Mutating a minibinder against the UPF0102 protein SGLAU_24215

The target was SGLAU_24215, a UPF0102 family protein from Actinomycetes. Its site combined the N-terminal helix with a strand and loop near the C-terminus.

Target sequence: MNTHLARGALGRYGEELAARRLADAGMTVLERNWRSGRAGEIDIVARDGDALVVCEVKTRRAGRFQHPMAAITPVKAARLRRLAERWLQEHGGAPPGGVRIDLVGVVLPHRGAPVVEHARGVA

Starting binder, 68 residues: MTVKELVKKAYLEYKNGKISREELLKKLEEFKDYPKNKDEKKFFEYFEALFEMGMSHEQLEAIFKIFD

A model of the two together, with the target as the first chain:
Amino acid sequence: MNTHLARGALGRYGEELAARRLADAGMTVLERNWRSGRAGEIDIVARDGDALVVCEVKTRRAGRFQHPMAAITPVKAARLRRLAERWLQEHGGAPPGGVRIDLVGVVLPHRGAPVVEHARGVA
Amino acid sequence: MTVKELVKKAYLEYKNGKISREELLKKLEEFKDYPKNKDEKKFFEYFEALFEMGMSHEQLEAIFKIFD
């Protein structure tokens, strides 16, 4: 098994779980893995009512310590907001409810179901 | 039968103890050329990788819903 392929499969699996969690919360998923040239990538773009949501997805297999819902750094948040503005320029401009940044953490324990946590407005 | 249906059937036999892990891996090797389109190839590649990584039954079962 190629380690890069396994890492990609894990990430895609986590992003699928995240997209389902957002949809179950009543959001509409608009994009997956959206790229803006070399400026970067947004894991999920979604609509939550009048707001555009840019969602970061973090997927990990569990060790003994659960990954805390780590804050998105100010640098990462600024990059995500710039990427969101580029997306909006291509898709009709600013939404009435503005732009929100969310985080979905996916933990895959050694046994049992995946654990999915969704943090709204983390940055 | 689609590759998804074949893999699901074999996996359930494994989960229910009718075949071993090694027997399931052999069946997956036999199925490697069965995917007919891009989506089936992605499904098979990811299922095989996740199974070999030792994902739990609950985690693997979710993959069938993800890639339906």

Every structure and binding outcome here was a prediction, with no experimental measurement behind it. At the start, binder helix 3 lay along the target's N-terminal helix, while helix 4 reached both that helix and the loop around target G112. Each candidate added one mutation to the baseline, the best design so far.

Introducing E48F into the binder raised its predicted affinity, and this candidate became the baseline. Neither side chain at this helix 3 position held a steady contact with the target, so the gain had no direct explanation. Elsewhere, binder E45 and Y46 picked up target A9 and Y13 respectively, while some contacts with the target loop disappeared.

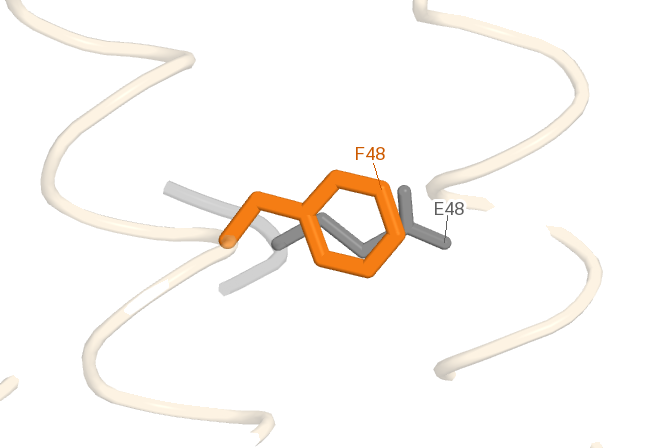
E48F, with the old side chain gray and the new one orange; target residues, otherwise blue, are too distant to appear. Dashes in these pictures mark polar contacts in a single prediction; the discussion ignores those that don't recur across predictions.

E45D gave a worse predicted binder. The helix 3 glutamate had rested against target A9 and formed a salt bridge with target R12, whereas aspartate only grazed target L5. With the same charge but one carbon fewer, it probably lacked the reach.

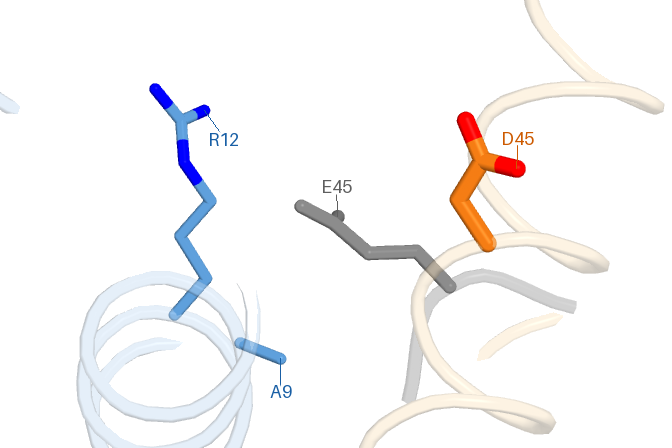
E45D beside target A9 and R12.

The computed verdict on Q59L was beneficial, and the mutation joined the baseline. On helix 4, glutamine had touched target L108 and P114 and hydrogen-bonded to the backbone of P109 and G112. Leucine gave up those bonds and nestled among target L108, P109, A113 and P114, suggesting that this patch preferred a nonpolar partner.

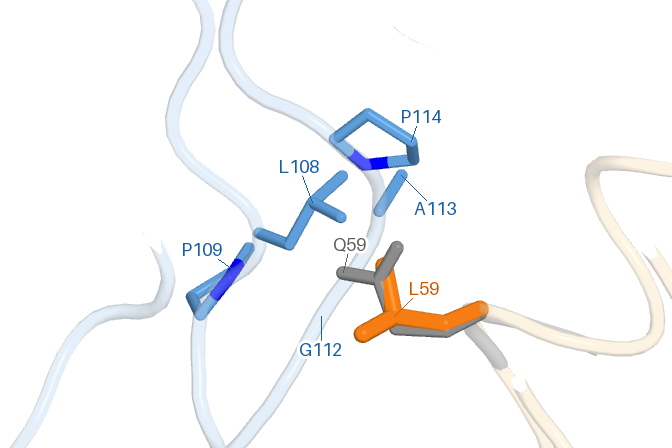
Q59L among target L108, P109, G112, A113 and P114.

Introducing A62R sharply lowered predicted affinity. Both side chains met target P114 from helix 4, so the contacts did not explain the loss. A long, charged residue may have been hard to accommodate where alanine had sat.

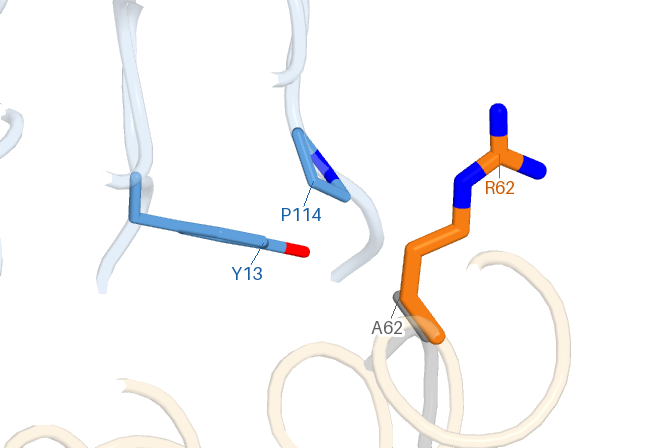
A62R with target Y13 and P114.

E58K made a worse binder in the prediction. Like glutamate, lysine at this helix 4 position lay against target G112. The charge reversal may have been unwelcome beside a loop carrying target R111, although no direct repulsion appeared.

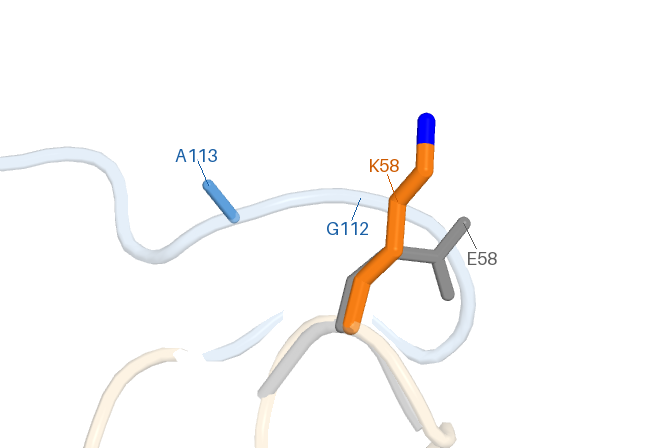
E58K near target G112 and A113.

The I66A variant was predicted to be strongly detrimental. Near the end of helix 4, isoleucine had covered target Y13, L17 and R20, with a backbone hydrogen bond to R20. With alanine, the binder could not be placed reliably, presumably because a methyl group supplied too little hydrophobic surface.

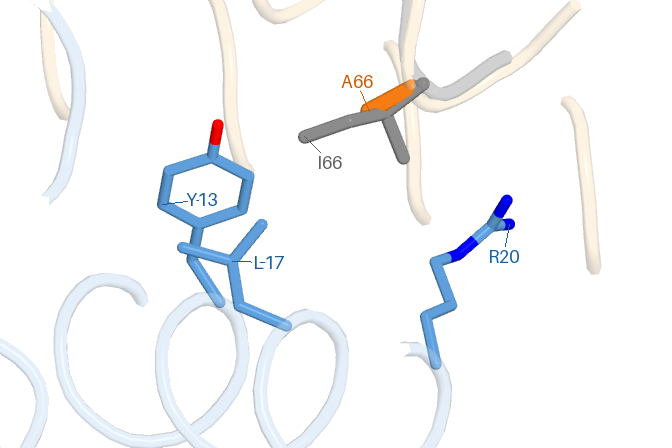
I66A laid onto the earlier design's pose, with target Y13, L17 and R20.

Introducing Y46M greatly reduced modelled affinity. Methionine still met target R12, Y13 and E16, but its helix 3 neighbors suffered: binder E45 lost target A9 and its salt bridge to R12, and binder A49 lost target A6. New contacts elsewhere did not compensate. The tyrosine ring may have helped to seat the whole helix.

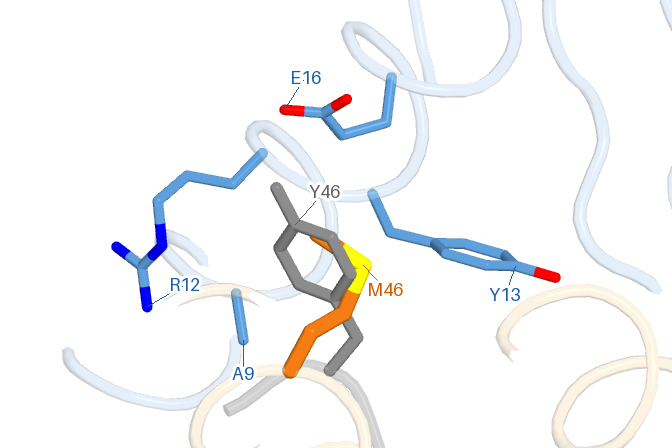
Y46M against target A9, R12, Y13 and E16.

L59W produced a far worse predicted binder. Leucine had fitted among target L108, P109, A113 and P114, but tryptophan left no dependable model of the complex. The patch apparently had a size limit as well as a preference for nonpolar groups.

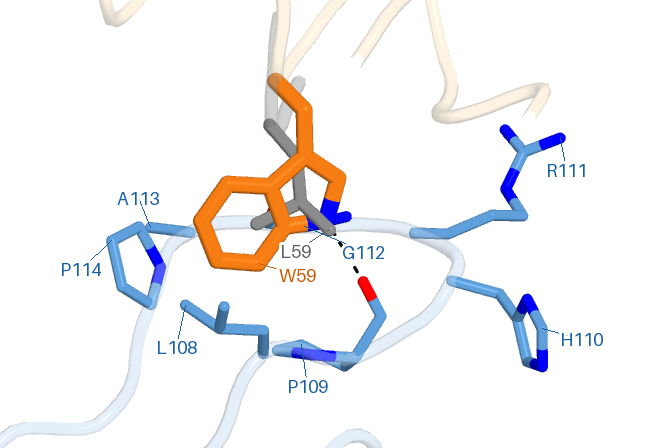
L59W beside the target segment from L108 to P114.

For I63L, the computed verdict was strongly detrimental. Both isomers touched target Y13 from helix 4, and binder E52 even gained a hydrogen bond to the backbone of target M1. The contacts left the loss unexplained, though the position of the side chain's branch may have mattered.

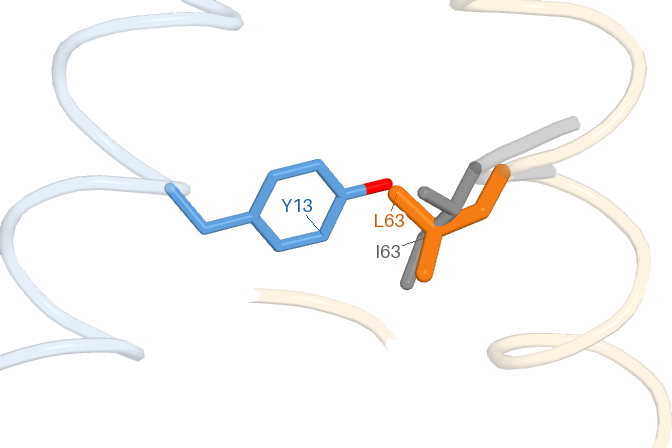
I63L next to target Y13.

Introducing A49L lowered expected affinity by a wide margin. Alanine on helix 3 had touched target A6, while leucine also reached M1, A9 and L10. Meanwhile, binder E45 lost target A9 and binder L50 lost target L10. The extra contacts plausibly reflected crowding between closely spaced helices.

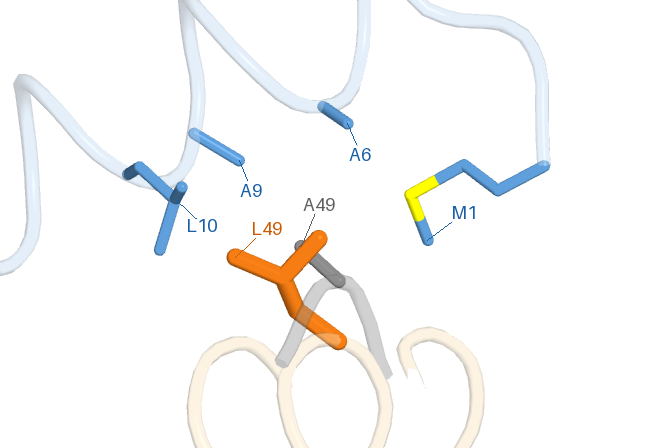
A49L facing target M1, A6, A9 and L10.

E52F gave a far better predicted binder and was carried forward with E48F and Q59L. Glutamate on helix 3 had touched only target M1, whereas phenylalanine spread across M1, N2 and A6. Its broad ring probably covered the start of the target chain more effectively. Binder E29 also gained a hydrogen bond to the backbone of target M1, although binder M53 and A62 let go of target R61 and P114 respectively.

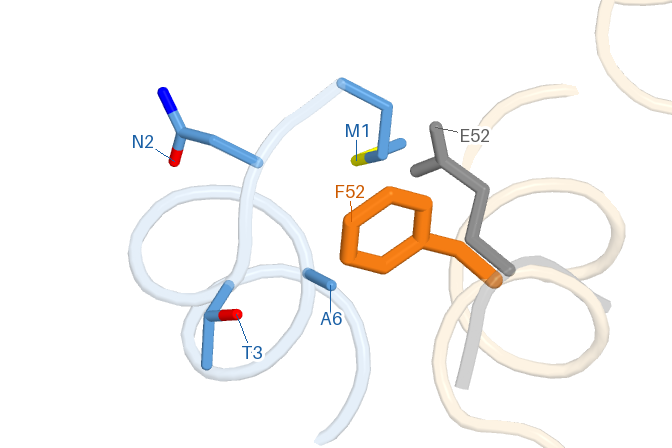
E52F with target M1, N2, T3 and A6.

The F48E variant was predicted to be inconsequential, and the baseline kept F48. Either residue now touched target M1. With glutamate restored, binder E29 lost its hydrogen bond and binder A49 gained target L10. The earlier benefit of phenylalanine thus seemed to depend on the surrounding sequence.

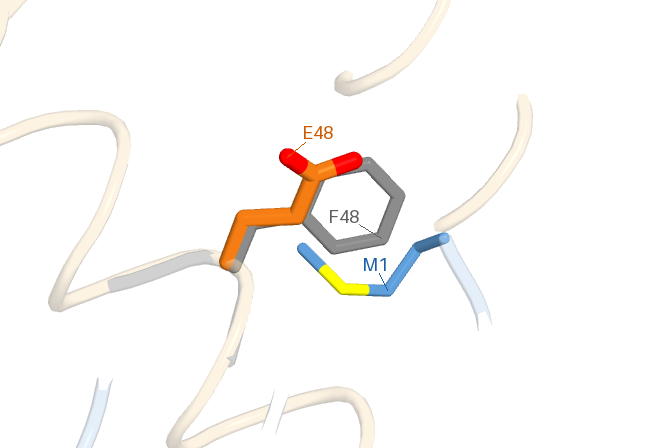
F48E beside target M1.

Introducing M53R caused a large drop in predicted affinity. Methionine on helix 3 had lain across target T3, A6 and L10. Arginine retained only L10 and brought its positive charge near target R61, a likely source of repulsion. Binder F52 also lost target M1 and A6.

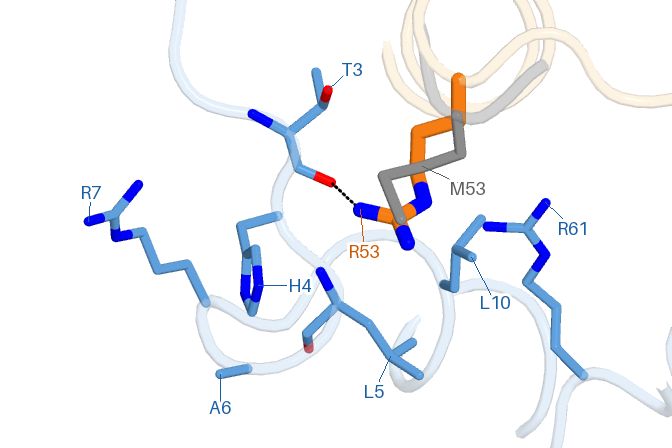
M53R with target residues including T3, A6, L10 and R61.

F48Y brought essentially no change in predicted binding and was not adopted. Tyrosine touched target M1 as phenylalanine had, although binder E29 lost its hydrogen bond. Together with F48E, this suggested that neither that bond nor the identity of residue 48 mattered much in this baseline.

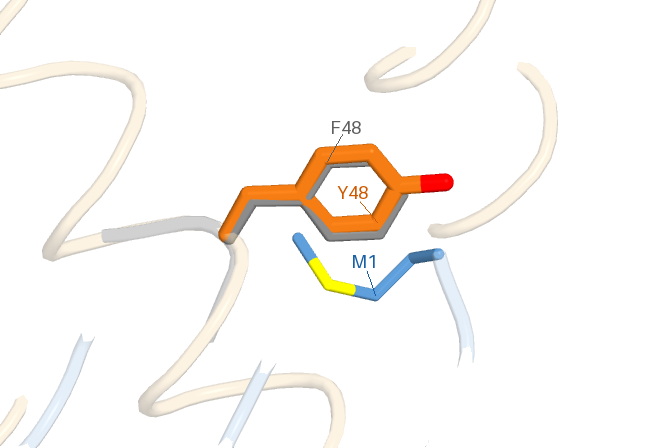
F48Y beside target M1.

The computed verdict on K42G was strongly detrimental. Lysine had formed a salt bridge with target E16, despite lying near the positive target R32, and without it no convincing bound arrangement emerged. Glycine removed the charge pair and may also have destabilized helix 3; this candidate could not separate the two effects.

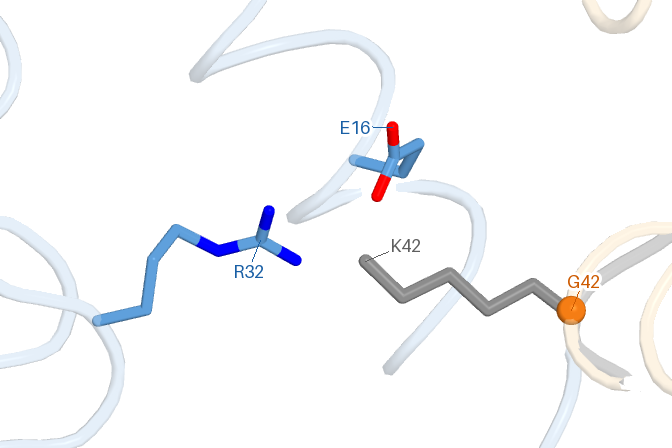
K42G laid onto the earlier design's pose, with target E16 and R32.

Introducing F52R severely lowered modelled affinity. Phenylalanine had covered target M1, N2 and A6, but with arginine the binder's placement became uncertain. Since glutamate had also done much worse than phenylalanine, the position appeared to favor a nonpolar ring over either charge.

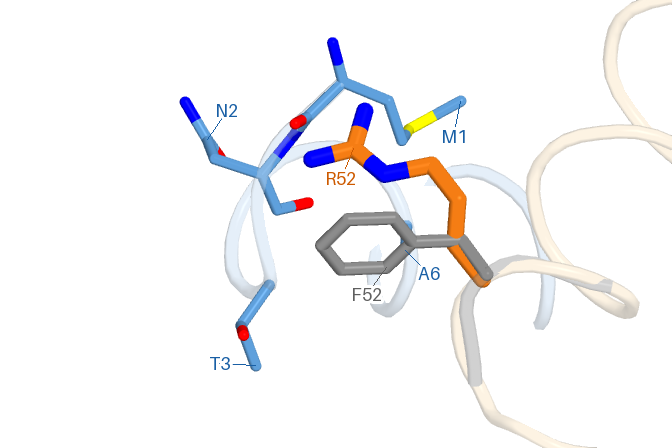
F52R laid onto the earlier design's pose, with target M1, N2, T3 and A6.

Y46D made a far worse predicted binder, with no trustworthy placement on the target. Aspartate removed the ring that had rested on target R12, Y13 and E16, and might have repelled E16. As methionine had also fared badly, loss of the tyrosine's shape was a plausible common cause.

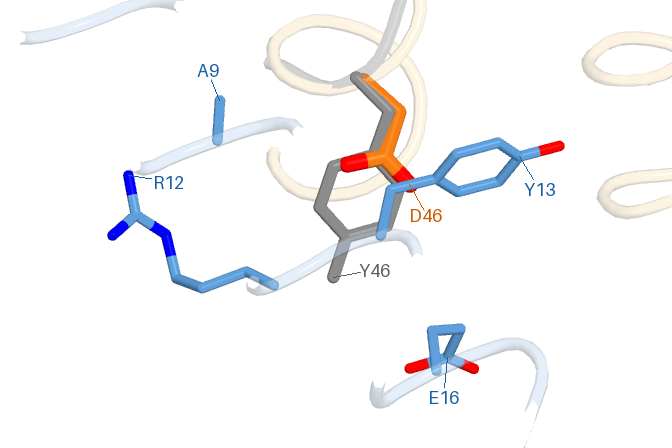
Y46D laid onto the earlier design's pose, with target A9, R12, Y13 and E16.

The E58H variant was computed to be inconsequential, so E58 stayed. Histidine remained against target G112 without glutamate's hydrogen bond to that backbone. A negative charge therefore seemed dispensable, and lysine's earlier penalty may have come from its full positive charge, which histidine usually lacks.

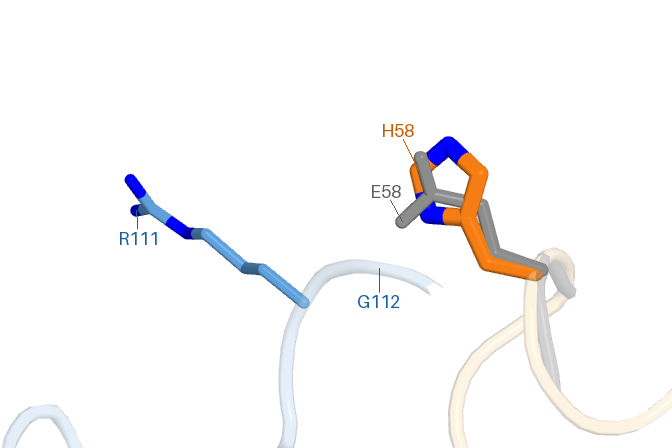
E58H near target R111 and G112.

Introducing M53I kept predicted affinity about level, and the baseline retained methionine. Of target T3, A6 and L10, isoleucine held only A6. Binder F52 lost target A6, while binder A62 regained target P114. Set against M53R, this suggested that nonpolar character mattered more here than exact contacts.

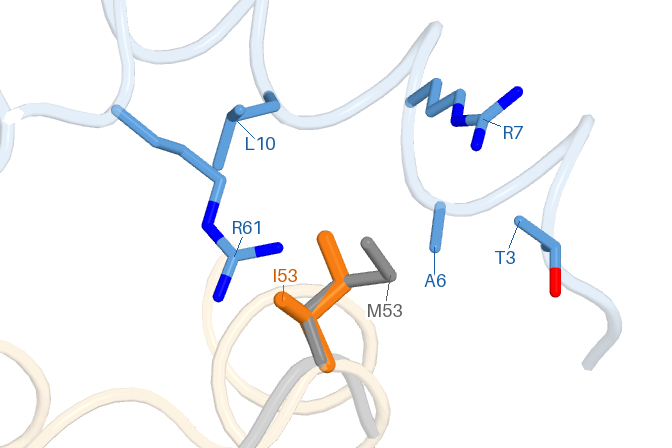
M53I with target T3, A6, R7, L10 and R61.

The best design overall was E48F+Q59L+E52F. It was predicted to bind far better than the starting design, and its interface was modelled with confidence.

Final sequence: MTVKELVKKAYLEYKNGKISREELLKKLEEFKDYPKNKDEKKFFEYFFALFFMGMSHELLEAIFKIFD

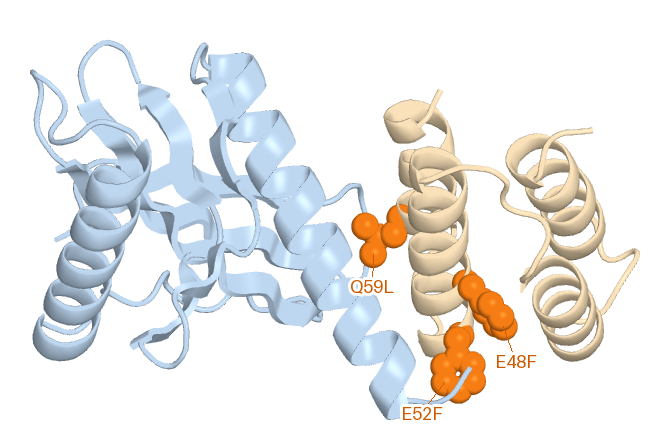
The final complex, with the target pale blue, the binder pale orange and the side chains that differ from the start as orange spheres.

For this target, the predictions favored well-fitted hydrophobic side chains across the site. The binder did best with an aromatic F52 over the target's N-terminus, a medium-sized L59 against target L108 and the adjoining loop, and the Y46 ring with the branched I63 and I66 around target Y13. Alongside these, the predictions favored binder K42 and E45, charged residues long enough to pair with target E16 and R12, as well as small residues at binder positions 49 and 62 and a nonpolar one at 53. Binder position 48 was tolerant once F52 and L59 were present, and 58 accepted glutamate or histidine. The changes to avoid were positive charge at binder positions 52, 53, 58 and 62, excess bulk at 49 and 59, and shortening or reshaping the side chains at 42, 45, 46, 63 and 66.